# Designing a minibinder against an RNF180-like ligase

The target is an E3 ubiquitin-protein ligase RNF180-like protein from Proctotrupomorpha, and the sequence used here may represent a single domain. The site consists mostly of loops, which offer aromatic rings, aliphatic side chains, prolines and backbone groups, with charged residues among them.

Target sequence: MPAKITEIKCKRCRNLLFTEEVSPSLTAHGQVIGAGARNTKCNSDVQEDCLYLAEDNMPDWIHEVVDRENWIRGKLYCPLCHARIGSFDFVSPKKCNCGEYVPPPIRITYSKVDTPHR

Starting binder, 73 residues: QRFSEEEQALLDLLLRAFKEFVEDSGYREKADEILREAVENEEFREYLREGDKGKLIKYFRERMLAWLKKENQ

Here is the predicted structure of the unmutated complex.
Amino acid sequence: MPAKITEIKCKRCRNLLFTEEVSPSLTAHGQVIGAGARNTKCNSDVQEDCLYLAEDNMPDWIHEVVDRENWIRGKLYCPLCHARIGSFDFVSPKKCNCGEYVPPPIRITYSKVDTPHR
Amino acid sequence: QRFSEEEQALLDLLLRAFKEFVEDSGYREKADEILREAVENEEFREYLREGDKGKLIKYFRERMLAWLKKENQ
């Protein structure tokens, strides 16, 4: 079957933010969303409204923001309309209620984007 | 080991960036140990010469996370 290209767009202006072929959307525990595997049962309410990106595959425009912030922490805004869409933090990993250190360093808020995963 | 002025600034950035994390957790000694090992690592030295902040932060973050996972076992 041909690979499906899933686009994640800004909810306010519909600007393309990234494609999952290039920048896979991850759960708080680093698993690819939509891969069919559901081996984790973490029920943390704190993590219910975000998808995550790994630093290895981040979109170029996010990489530019991260570089400007010296890879520490910061906020992410849609590059076209400047709506707040997420944040990043490379230096202060958080602990999930399940006991593991999560999330991946880049967080995108579901309510700020159009994605098939919700 | 002698580092250029630019390399020393990057090492200082790395330590400052993780200061908040280690202060609250009490892991300063481990962070210092990871840094001491990193400066002897050829791959890390290459990143330092290149001035690649992302790879430096990633290198350090991965080792801190690996250690934190062991501490929680």

All structures and changes in binding described here come from computation, not from measurement. Each candidate makes one substitution in the working design, meaning the best binder so far, and is compared with it.

## Helix 4 and the target's Phe90 region

How would you classify binding after R61M: increased, decreased or unchanged? It is predicted to decrease greatly. Binder Arg61, on helix 4, hydrogen-bonds to the backbone of target Phe90 and rests against Phe90 and Pro105. Methionine is also long and flexible but cannot donate that bond, which may be why the candidate has no reliable placement on the target. Arginine stays.

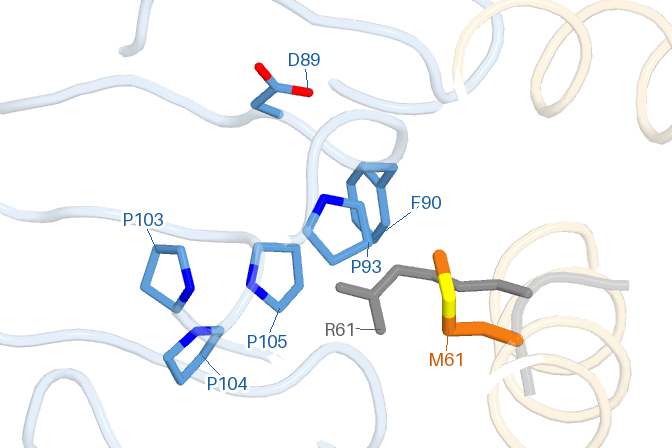
R61M, with the old side chain in gray, the new one in orange and target residues, including Phe90, Pro103 and Pro105, in blue. Each close-up shows one of several predicted models, with close polar atoms joined by dashes; the text goes by what most predictions agree on, which may be fewer bonds.

Can you tell whether Y59F damages the interface? No damage is predicted, and binding likely holds. Neither tyrosine nor phenylalanine at binder position 59 keeps steady contact with the target. Contacts appear elsewhere, from binder Ala17 to target Val91 and from binder Leu68 and Asn72 to target Lys95, but bring no clear advantage. The substitution is not adopted.

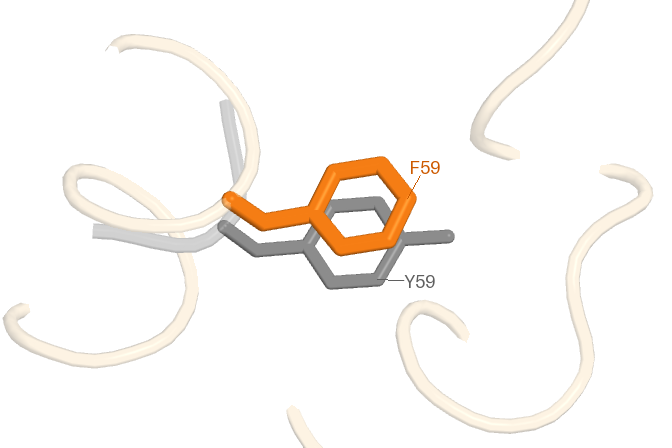
Y59F, with no target residue near enough to be drawn.

Would R61L hurt how the binder sticks to the target? Yes, it is predicted to hurt badly. Leucine is shorter than arginine and has no polar tip to offer the backbone of target Phe90. No convincing bound arrangement emerges, suggesting that hydrophobicity alone is insufficient here. The working design is unchanged.

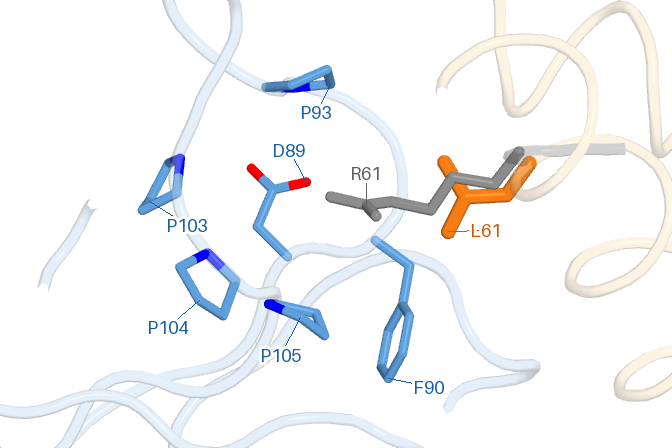
R61L beside target Asp89, Phe90, Pro93 and Pro103 to Pro105.

Does L65P reduce the binder's hold on the target? Yes, the predicted hold is reduced. Binder Leu65 lies against target Pro93, whereas the proline candidate cannot be positioned with confidence. Proline lacks the backbone NH that supports a helix, so it may distort helix 4 as well as removing leucine's contact. Leucine is retained.

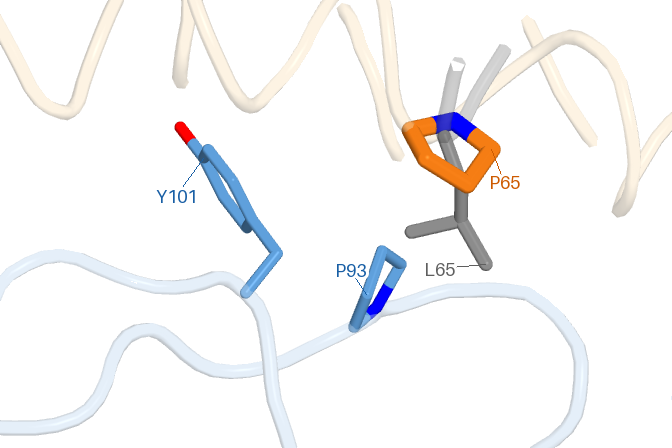
L65P laid onto the earlier design's pose, near target Pro93 and Tyr101.

Is R61E likely to strengthen binding? No, it is expected to weaken binding severely, and the complex becomes too uncertain to assign contacts. Glutamate reverses the charge and cannot replace arginine as a donor to the backbone of target Phe90. Repulsion from nearby target Asp89 might contribute, although uncharged methionine and leucine also fare very poorly. The candidate is dropped.

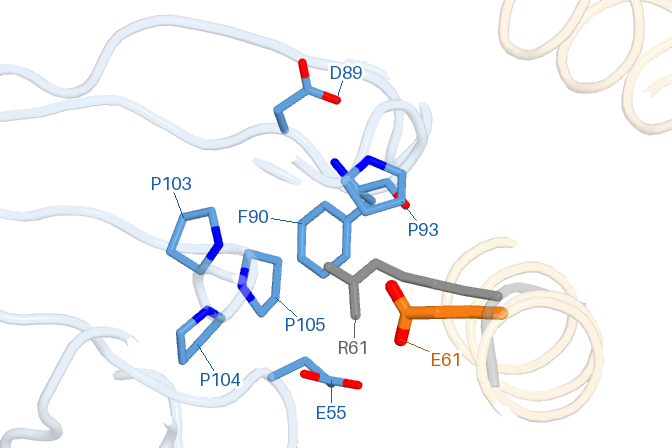
R61E laid onto the earlier design's pose, with target residues including Glu55, Asp89, Phe90 and Pro105.

Does R61F leave binding increased, decreased or unchanged? Decreased, according to the prediction, though less steeply than with the other replacements so far. An aromatic ring might recover some of arginine's packing against target Phe90 and Pro105, but there is no dependable bound structure to support that idea. The binder keeps Arg61.

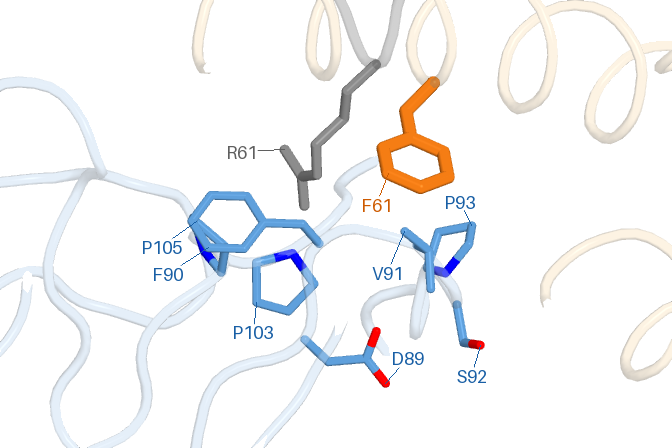
R61F among target residues Asp89 to Pro93, Pro103 and Pro105.

## Binder positions facing Trp71, Arg73 and Pro93

Can you say whether E20Y harms the interface? Predicted binding holds about level. Binder Glu20, on helix 1, forms a salt bridge with target Arg73, and tyrosine instead leans against that arginine. Binder Ile57 also gains contact with target Phe90. The new packing may offset the lost charge pair, or the pair may matter little. Glutamate remains.

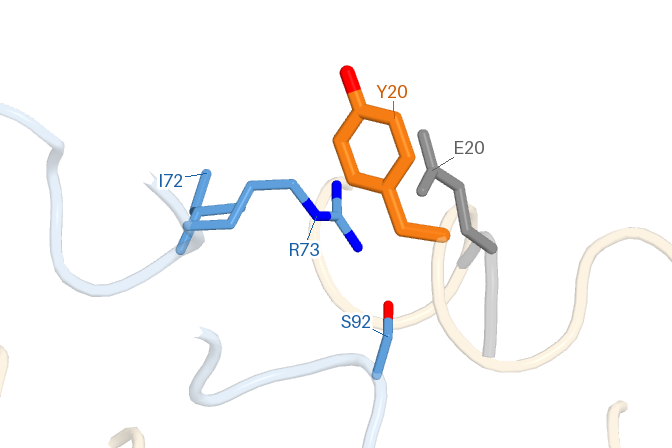
E20Y with target Ile72, Arg73 and Ser92.

Would G54Y make the binder stick less well? No, the prediction shows no real effect. Binder Gly54 only grazes target Trp71, while tyrosine reaches both Trp71 and Glu55. Binder Ile57 picks up target Phe90, but binder Arg61 loses target Pro105, so gains and losses may cancel. The working design keeps glycine.

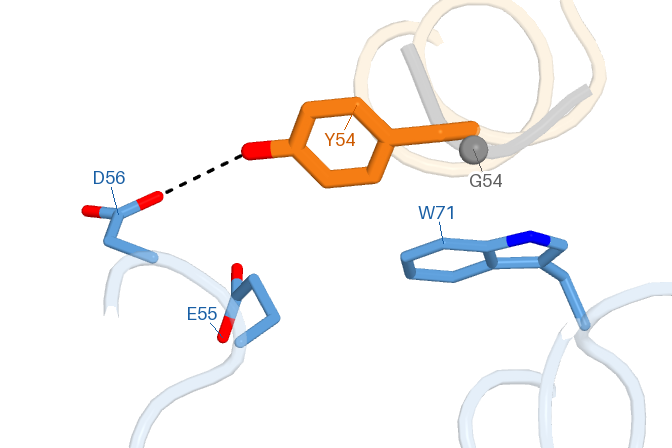
G54Y with target Glu55, Asp56 and Trp71.

Does L65I loosen the binder's grip? No, the predicted grip becomes much firmer. Isoleucine preserves leucine's contact with target Pro93 and adds target Val102. The two side chains are the same size, so branching nearer the backbone plausibly gives a better fit to this nonpolar patch.

Elsewhere, binder Phe21 leaves target Pro93 and gains Ile72, Arg73 and Val91, which may also help. The salt bridge from binder Glu20 to target Arg73 disappears, as does the hydrogen bond from binder Asn72 to target Lys95. L65I enters the working design.

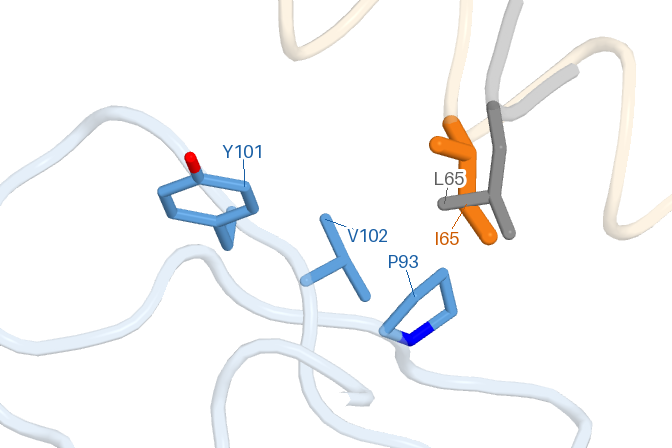
L65I with target Pro93, Tyr101 and Val102.

Is G54K likely to improve binding? No, it is predicted to weaken it. Lysine lies against target Trp71, which glycine scarcely reaches, but forms no salt bridge with nearby target Glu55 or Asp56. Although binder Leu13 gains target Ile72, binder Phe21 loses Ile72 and Val91, and binder Val22 loses target Ser92. Since tyrosine is tolerated here in the starting design, these losses seem a better explanation than bulk alone. Glycine stays.

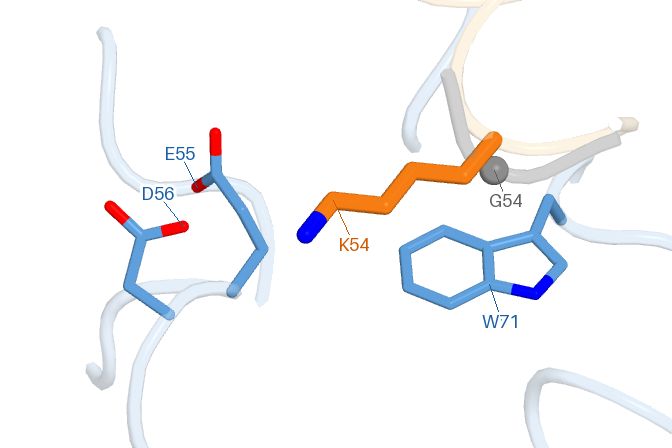
G54K beside target Glu55, Asp56 and Trp71.

## The target's Phe90 and Ile72 surfaces

With Ile65 in the binder, how would you classify the effect of R61L? Predicted binding is again greatly decreased. In this working design, Arg61 hydrogen-bonds to the backbones of both target Phe90 and Pro103 while packing against Phe90 and Pro105. Leucine's side chain can make neither bond, and the candidate finds no trustworthy docking position. It is set aside.

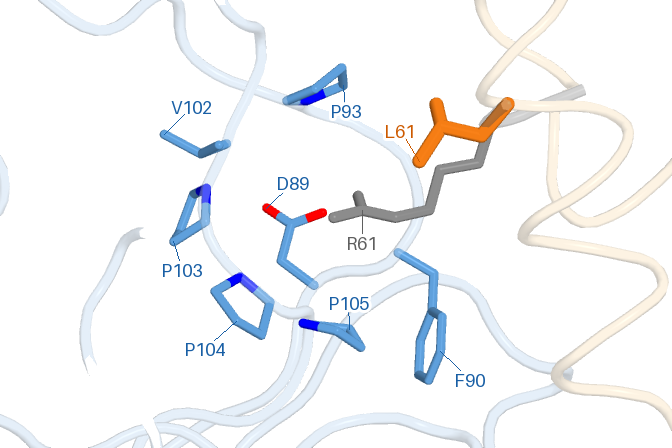
R61L near target residues including Phe90, Val102, Pro103 and Pro105.

Can you judge whether A17L damages the interface? Yes, binding is expected to suffer heavily. Binder Ala17 sits against target Ile72, whereas leucine meets target Trp71 and Val91 and the whole binder shifts. Binder Leu13, Phe18 and Phe21 lose their respective contacts with target Asn70, Val91 and Ile72.

New interactions, including a salt bridge from binder Lys53 to target Asp67, do not compensate. Alanine probably lets helix 1 settle into a space too tight for leucine, and it is retained.

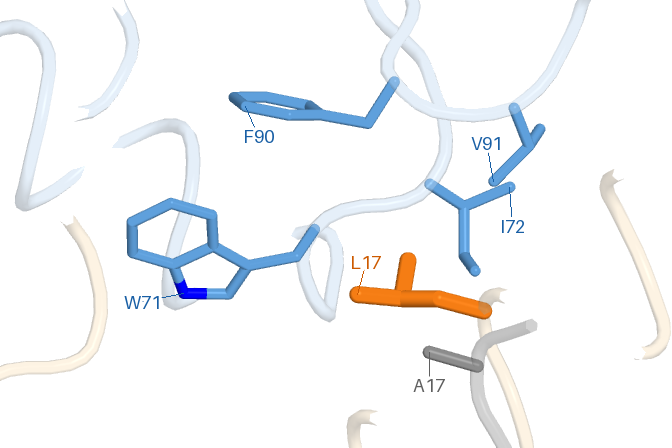
A17L with the old binder laid onto the new pose, beside target Trp71, Ile72, Phe90 and Val91.

Would R61M hurt binding now that the binder carries Ile65? Yes, a large loss is predicted. Methionine gives up the hydrogen bonds to target Phe90 and Pro103, and how this candidate would sit on the target is unresolved. Better packing at binder position 65 apparently cannot make up for losing arginine, so the working design stands.

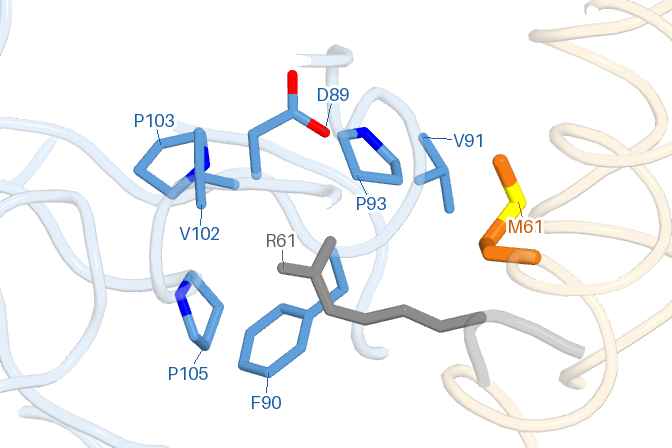
R61M near target residues including Phe90, Val91, Pro103 and Pro105.

## Along the length of helix 4

Does K53S reduce how well the binder holds on? Yes, the computed hold is weaker. Binder Lys53 both hydrogen-bonds to target Asn70 and lies alongside it. Serine is polar too, but seems too short, making only a glancing contact. Binder Phe21 also trades target Ile72, Arg73 and Val91 for Ser92 and Pro93. Lysine is kept.

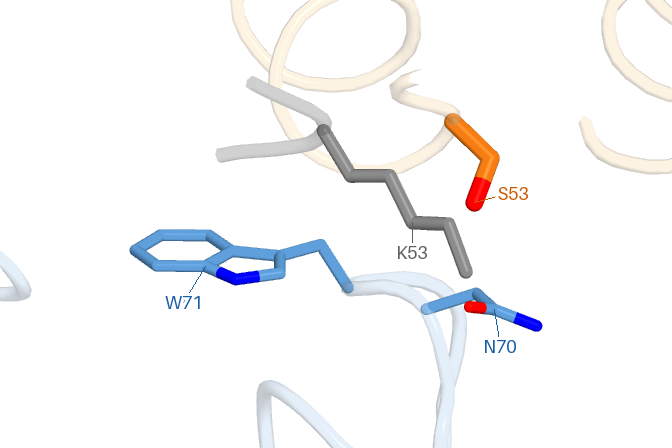
K53S with target Asn70 and Trp71.

Is K58M likely to strengthen binding? Yes, stronger binding is predicted. Binder Lys58 touches target Glu55 and forms a salt bridge with Asp56. Methionine gives up that bridge, keeps Glu55 and adds target Trp71 and Phe90. Its flexible, nonpolar chain suits aromatic surfaces, which probably outweighs both the missing charge pair and a lost contact between binder Asn72 and target Lys95. K58M joins L65I in the working design.

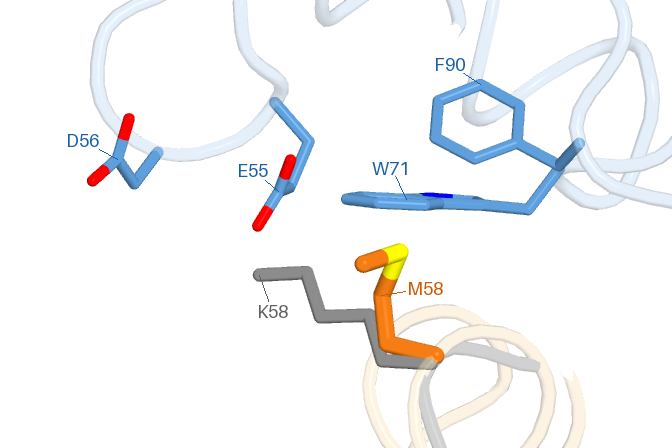
K58M with target Glu55, Asp56, Trp71 and Phe90.

Is binding increased, decreased or unchanged by K69N? It is predicted to decrease. Binder Lys69 only brushes target Glu100, while asparagine hydrogen-bonds to the backbone of target Tyr101. Binder Glu20 regains its salt bridge with target Arg73, and binder Phe21 moves from Arg73 to target Ser92 and Pro93.

However, binder Tyr27 loses its hydrogen bond to the backbone of target Val91, and binder Arg61 loses contact with target Pro105. These distant losses may outweigh the new bonds. The substitution is not carried forward.

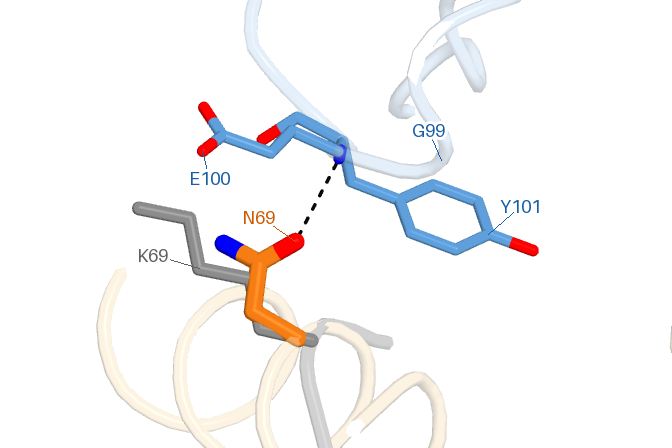
K69N with target Gly99, Glu100 and Tyr101.

Can you tell whether R61F damages the interface of the binder carrying Met58 and Ile65? Yes, predicted binding suffers. Phenylalanine preserves arginine's packing against target Phe90 and Pro105 and adds Pro93, but loses the hydrogen bonds to the Phe90 and Pro103 backbones. Binder Tyr27 switches its backbone partner from target Val91 to Pro93. The ring appears to replace only the packing part of arginine's role, so Arg61 stays.

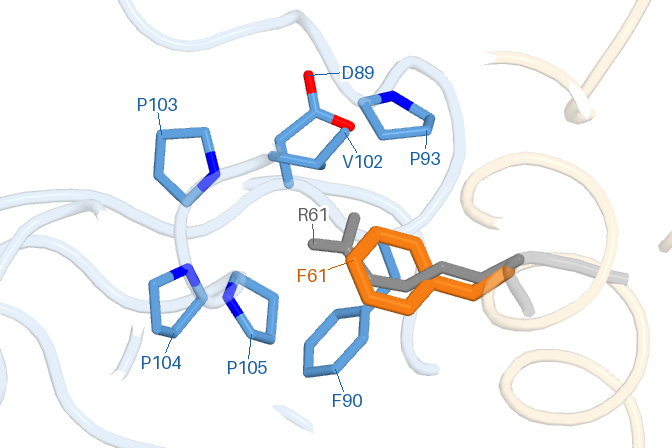
R61F among target residues including Phe90, Pro93, Pro103 and Pro105.

## The whole interface

The best design carries K58M and L65I. It is predicted to bind far better than the starting binder, and its interface is modelled with confidence.

Final sequence: QRFSEEEQALLDLLLRAFKEFVEDSGYREKADEILREAVENEEFREYLREGDKGKLIMYFRERMIAWLKKENQ

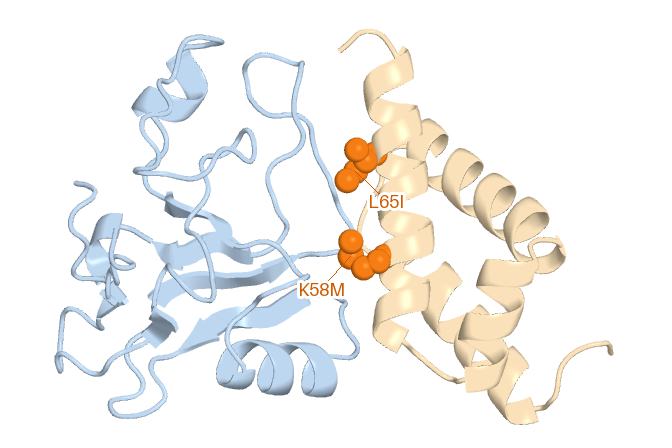
The final complex, with the target in pale blue, the binder in pale orange and the K58M and L65I side chains as orange spheres.

The predictions favor a binder whose helix 4 combines hydrogen bonding with well-shaped nonpolar packing. Position 61 calls for arginine, which bonds to the backbones of target Phe90 and Pro103 and outperforms every replacement tried. Around it, isoleucine at 65 fits target Pro93 and Val102, methionine at 58 covers target Trp71 and Phe90, and lysine at 53 reaches target Asn70. On helix 1, a small alanine at 17 suits target Ile72. Binder Phe18, Phe21, Tyr27 and Ile57 also contact the target, though no candidate tests them directly.

The predictions argue against replacing binder Arg61, and against leucine at 17, serine at 53, lysine at 54, proline at 65 and asparagine at 69. Tyrosine at 20 or 54 and phenylalanine at 59 are tolerated without clear gain. The starting salt bridges appear dispensable, and a new contact is worth judging by what it does to the rest of the interface.